Editing a minibinder against a Bacillales oxidoreductase domain protein

The target was an oxidoreductase molybdopterin-binding domain-containing protein from Bacillales.

Target sequence: MTKQLPPGQFETEKWPILHEGDVYQFDESTWEFRLFGDVKEEVTLSYRQVMELPKTISTIDMHCVTTWSKFDTTFEGIAFREFLRFVELEPDVKYVKIYGYLNGDRFGYSANLPLEALMGDDALFVYRWKDKHHDWQDISPKHGYPLRFIPPASFYLWKGAKWASGIRFMKKDEPGYWEQRGYSMTANPFKEERFANPAGTFKLW

Starting binder: NRAREKLDYLERMLKERKAIKGRFEDGDIFVDAIKIILKRLKFILQRTGNPEIRKRIKRLYRLAKEIIKNQ

Predicted structure:
Amino acid sequence: MTKQLPPGQFETEKWPILHEGDVYQFDESTWEFRLFGDVKEEVTLSYRQVMELPKTISTIDMHCVTTWSKFDTTFEGIAFREFLRFVELEPDVKYVKIYGYLNGDRFGYSANLPLEALMGDDALFVYRWKDKHHDWQDISPKHGYPLRFIPPASFYLWKGAKWASGIRFMKKDEPGYWEQRGYSMTANPFKEERFANPAGTFKLW
Amino acid sequence: NRAREKLDYLERMLKERKAIKGRFEDGDIFVDAIKIILKRLKFILQRTGNPEIRKRIKRLYRLAKEIIKNQ
């Protein structure tokens, strides 16, 4: 099948790094992953507990809001759905925030997503990757080591989270870090939904 | 009719790109990102006779070229 480039994107075979602050320094003994929000009881997982979950290998395209697209990157990681075994959601939970480290705060970054979009093999907390030019290798610290959330390709990449640290379950959609700064709640690359639009019209081209 | 909306959008893209200048480890990725904006500005310019719109496009084009030039 022929892959389609989203509007306003150019293709790259590289995985670019854009710096948004300092690089998280991993320490397994203090690392934790939190499941919280509209759940019956909050849960905190250690690195070992997370890494004991079932693994998924999935090929996921990445579309960055800063206009590069990279096709056919294969990841190994933990599907978002695996975390649901640890929590009992309150009725009518429909959204999540995925959290990550930013500038000294383990929960300084967040991105909101609909829960229903995250149930497949293409919503993945990853620790290894490969592509046509690179054999299997660990995600580097600058790419989010030890664990990065890669969103489905129906979302711009900012809906992921480097140095992932938790999932907040929510009944109503709440804006994350970039959404609070004028980026769209929906982030659909194929509709070119980069920015918040008062009229809801994103298709100009 | 939609030219002004397109220019508002492209100007926003350009401002966001200017704000991240120097933050890509690979400088050719940054340049290619700006070239997308230049291509779209050229497309609109070729299809409008409105002097106000053409003047705005030329200003944005110069700004985008300056951003690349200092890379």

Every structure and every effect on binding described here was computed, and none was measured.

We began with F to M at position 24 and F to Y at position 43, and together they gave a predicted gain. In the binder's loop, F24 had rested against target P16, L18, T66 and W68, whereas M24 only grazed I17, L18 and T66. Position 43 had no lasting contact either way. Meanwhile, the binder's first helix picked up contacts with target N197, P198 and G200, so the benefit may have come from a shift in seating. This variant became the parent sequence.

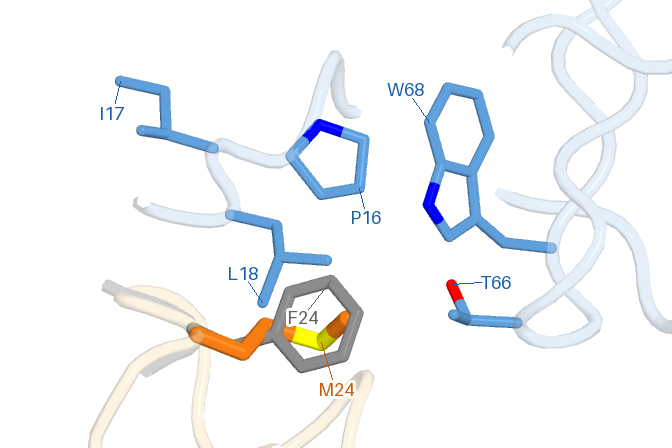
F to M at position 24 is shown near target P16, L18, T66 and W68, with the old side chain gray, the new one orange and target residues blue. Dashes in these pictures mark polar contacts in a single prediction; some don't hold up in repeat predictions, and the text doesn't count them.

Trial 2 combined E to I at position 5, L to F at position 10 and R to K at position 40. Computed binding went down sharply. Binder I5 touched target A199, and the larger F10 reached L204 as well as W205. Binder R40 had formed a salt bridge with target E192, but K40 hydrogen-bonded to the backbone of W205 instead. Losing that bridge may have mattered, since lysine keeps the charge without arginine's reach.

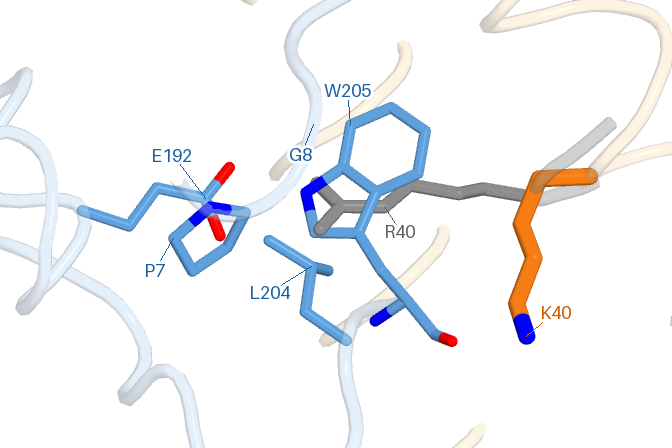
R to K at position 40 is shown with target E192, L204 and W205.

Next came Y to F at position 9, R to W at position 12 and I to F at position 29, with a large predicted loss. The variant could not be placed reliably on the target, so only the old contacts offered clues. Binder Y9 had hydrogen-bonded to target E192 and R194, and phenylalanine lacks its hydroxyl. Bulky rings may also have fitted poorly where binder R12 lay against target F195 and P198, and I29 against F10, T12, P16 and W68.

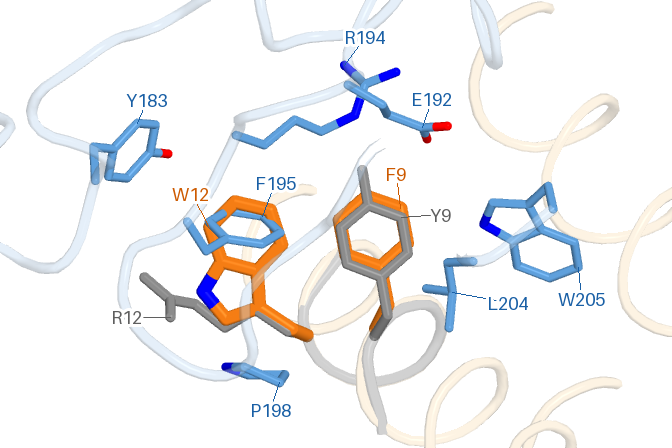
Y to F at position 9 and R to W at position 12 are laid onto the parent's pose, near target E192, R194, F195 and P198.

In trial 4, the edits were R to Q at position 12, E to P at position 16 and E to H at position 25. Predicted affinity decreased steeply, and again no trustworthy complex emerged. Binder E16 had hydrogen-bonded to target Y183, and proline there would probably disturb the first helix. In the loop, binder E25 had made a hydrogen bond to target H19 and a salt bridge to K142, which needs a negative charge that histidine cannot supply.

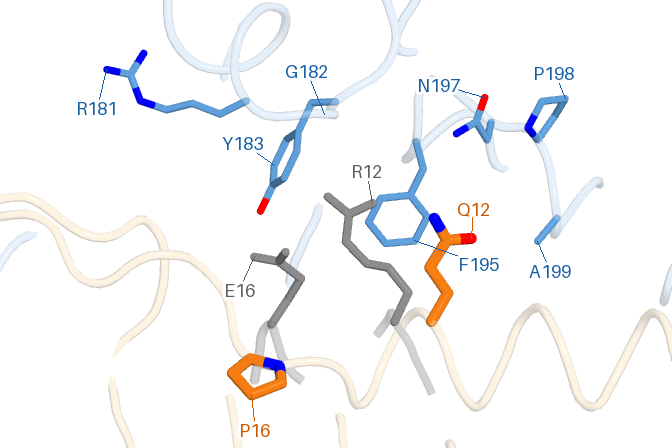
R to Q at position 12 and E to P at position 16 appear with target Y183, F195 and N197.

Trial 5 brought Y to K at position 9, E to I at position 25 and R to D at position 40, which were predicted to weaken binding greatly. The binder's placement was too uncertain to read new contacts. Still, the charges looked unfavorable: binder K9 would sit near the positive target R194, D40 would face the negative E192, and I25 would offer K142 no partner.

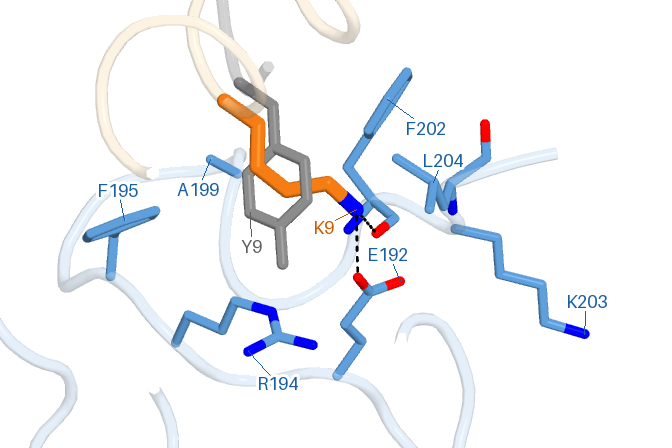
Y to K at position 9 is drawn with target E192, R194, F195 and L204.

We then had K to I at position 6, M to I at position 13 and R to H at position 23. The predicted loss was large. Binder position 6 moved from target L204 and W205 to F202, and binder Y9 and L10 also left W205. Binder I13 still lay against target R194 and F195, while H23 kept the backbone bonds to target H19 but lost the salt bridge to E20. These changes did not readily explain so large a drop.

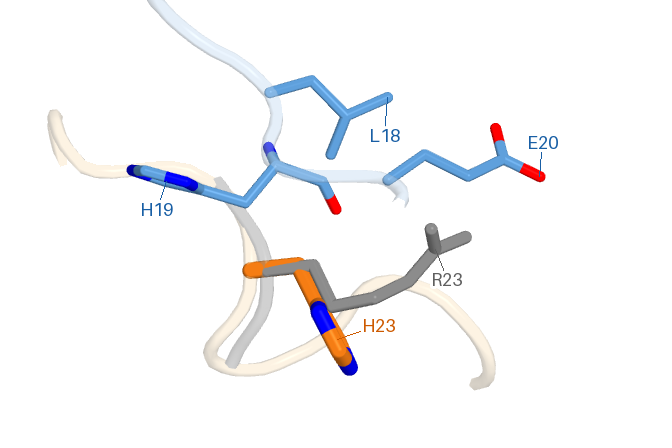
R to H at position 23 is shown beside target L18, H19 and E20.

Trial 7 made D to N at position 8, R to F at position 17 and D to Q at position 32, and predicted affinity increased. Binder R17 had hydrogen-bonded to target V65 and T67, but its charge sat close to target R194. F17 rested on T66 and T67, whose methyl groups can suit a ring, and plausibly relieved that repulsion. Binder N8 gave up target P198, and Q32 stayed against F10. Credit could not be divided, and all three edits entered the parent sequence.

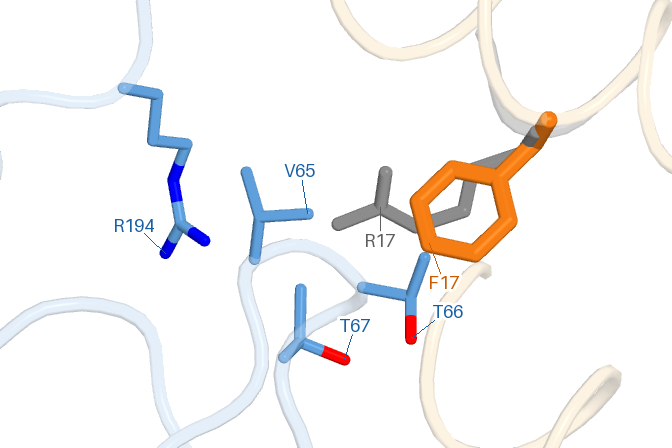
R to F at position 17 is shown with target V65, T66, T67 and R194.

With E to V at position 16, F to Y at position 17 and D to A at position 28, computed binding went down. Binder V16 still touched target F195 but no longer reached Y183, and A28 lost the salt bridge to target K14. Binder Y17 added hydrogen bonds to target T66 and T67, yet these did not rescue the combination. Valine, short and poorly suited to helices, may have been a weak point.

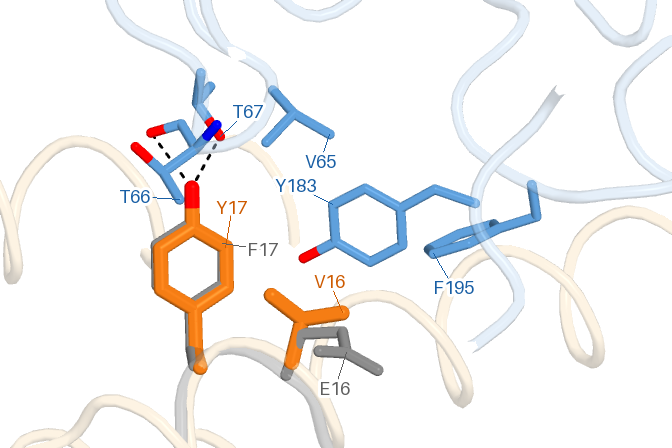
E to V at position 16 and F to Y at position 17 appear with target T66, T67, Y183 and F195.

Trial 9 paired E to Q at position 25 with I to R at position 44, and was predicted to impair binding. Binder Q25 kept the backbone hydrogen bond to target I17 but lost both H19 and K142, suggesting that glutamate's shape was not enough without its charge. In the second helix, binder I44 had leaned on target W205, whereas R44 found no stable partner.

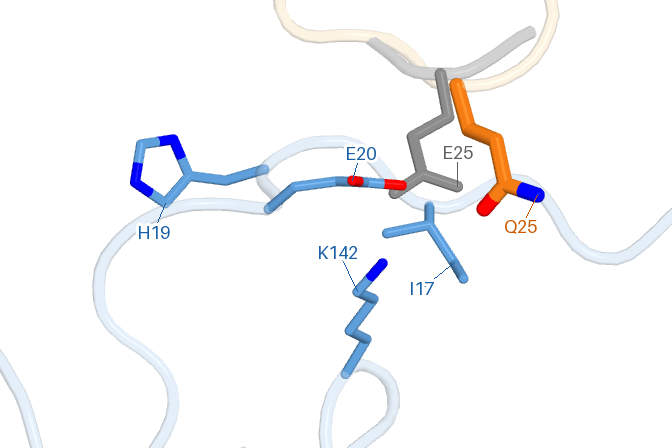
E to Q at position 25 is drawn with target I17, H19 and K142.

Trial 10 introduced E to P at position 5, Y to D at position 9 and Y to M at position 43. Predicted affinity decreased. Binder P5 lost target F202, and M43 lost a faint touch on W205. The biggest change was at binder position 9, where aspartate retained only target F195. The tyrosine's hydrogen bonds to E192 and R194 and its contact with L204 were gone, probably because aspartate is much shorter and repels E192.

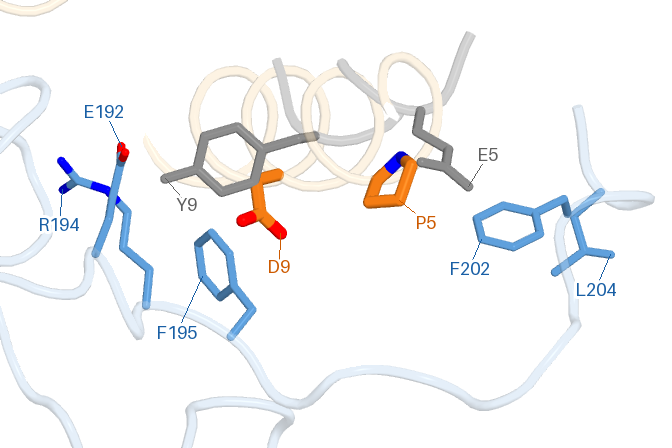
Y to D at position 9 and E to P at position 5 are shown with target E192, R194, F195 and F202.

Then came L to R at position 10, E to M at position 16 and E to D at position 25, for a predicted loss. Binder R10 stayed against target W205, and M16 traded the hydrogen bond to Y183 for nonpolar contact across V65, T66, Y183 and F195. Binder D25 kept its charge but bonded to the backbone of target I17, losing H19 and K142. It was apparently too short to do glutamate's job.

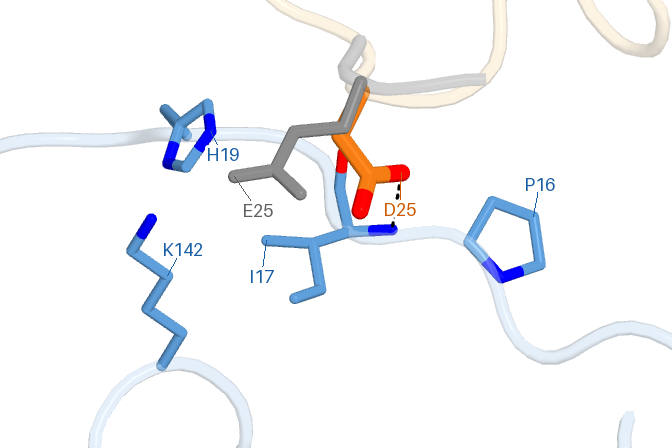
E to D at position 25 appears with target P16, I17, H19 and K142.

In trial 12, E to I at position 5, M to Q at position 13 and I to V at position 29 left computed binding about the same. Binder positions 5 and 13 kept their partners, target F202 for the former and R194 and F195 for the latter. Binder V29 lost target T12 but held F10, P16 and W68. The tolerance of I5 here suggested that it was not the main problem in trial 2. The parent sequence was retained.

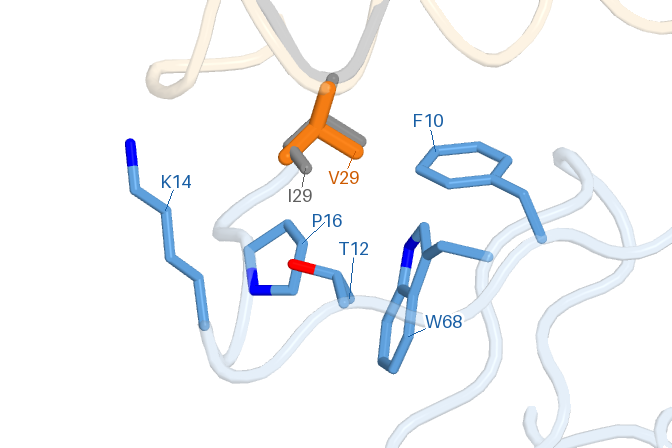
I to V at position 29 is shown with target F10, T12, P16 and W68.

Trial 13 combined E to M at position 16, A to G at position 33 and I to V at position 36, and was predicted to strengthen binding. Replacing the hydrogen-bonded glutamate, binder M16 again spread over target V65, T66, Y183 and F195, a patch suited to a long, flexible, nonpolar side chain. Binder G33 only brushed the target around T67, and V36 kept G8 and F10. The smaller residues may have let the second helix settle better, and M16's earlier setback may have come from its companions. All three edits joined the parent sequence.

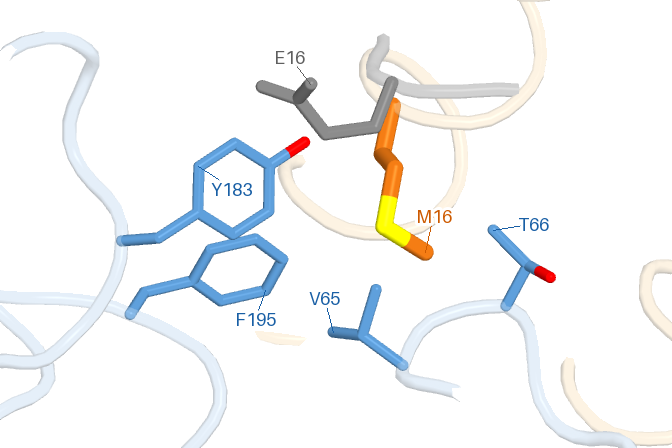
E to M at position 16 is drawn with target V65, T66, Y183 and F195.

Trial 14 made K to L at position 6, E to L at position 25 and R to T at position 40. Computed binding went down. Binder L6 lost its hold on target L204 and W205, L25 kept I17 but lost H19 and K142, and T40 reached neither E192 nor W205. Removing salt bridges at both positions 25 and 40 was a likely cause.

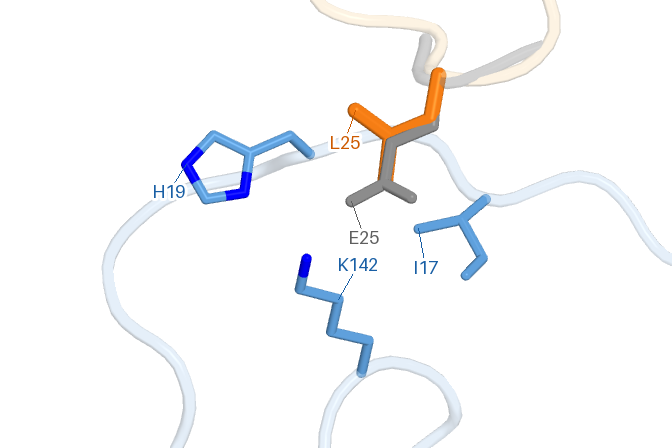
E to L at position 25 is shown beside target I17, H19 and K142.

In trial 15, K to S at position 6 and D to N at position 28 produced essentially no predicted change. Binder S6 left target L204 and W205 but touched F202 and hydrogen-bonded to the backbone of K203. Binder N28 lost the salt bridge to target K14, which therefore seemed dispensable in this setting. The parent sequence stayed as it was.

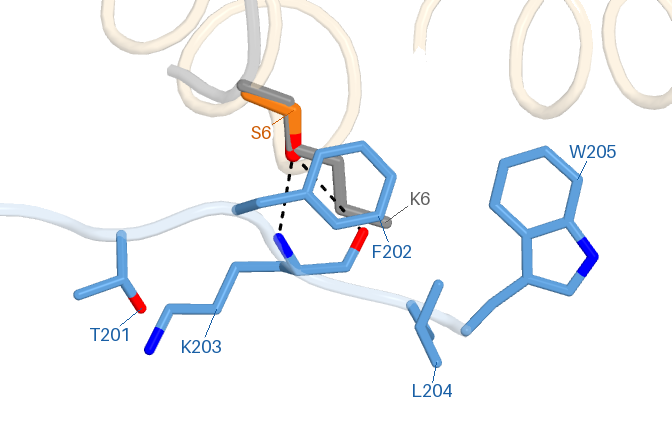
K to S at position 6 appears with target F202, K203, L204 and W205.

The best design was thus the one from trial 13, carrying the edits of trials 1, 7 and 13. Its modelled interface was confident, and its predicted binding was far better than at the start.

Final binder: NRAREKLNYLERMLKMFKAIKGRMEDGDIFVQGIKVILKRLKYILQRTGNPEIRKRIKRLYRLAKEIIKNQ

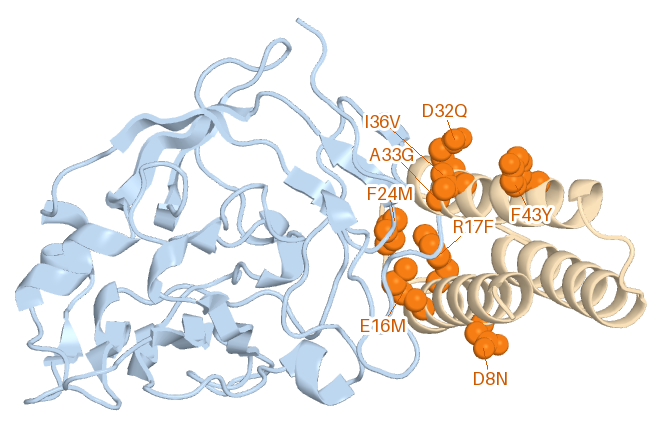
The whole final complex is shown with the target pale blue, the binder pale orange and side chains that differ from the start as orange spheres.

So what did this target want? Because edits always came in groups, the lessons are inferences. The predictions favored three anchors on the binder: tyrosine at position 9 bonding to target E192 and R194, glutamate at 25 reaching H19 and K142, and arginine at 40 pairing with E192 beside W205. Every variant that replaced one of them had lower predicted binding, even when the substitute was a close relative.

Around those anchors, the predictions favored nonpolar contact: binder M16 over target V65, T66, Y183 and F195, F17 on T66 and T67, isoleucine or valine at 29 against F10, P16 and W68, and L10 and I44 on W205. Binder R12 and R23 also seemed worth keeping, while positions 5, 6, 13 and 28 accepted some substitutions. The predictions argued against shortening or neutralizing the charged anchors, adding positive charge near target R194, and putting proline in the binder's first helix.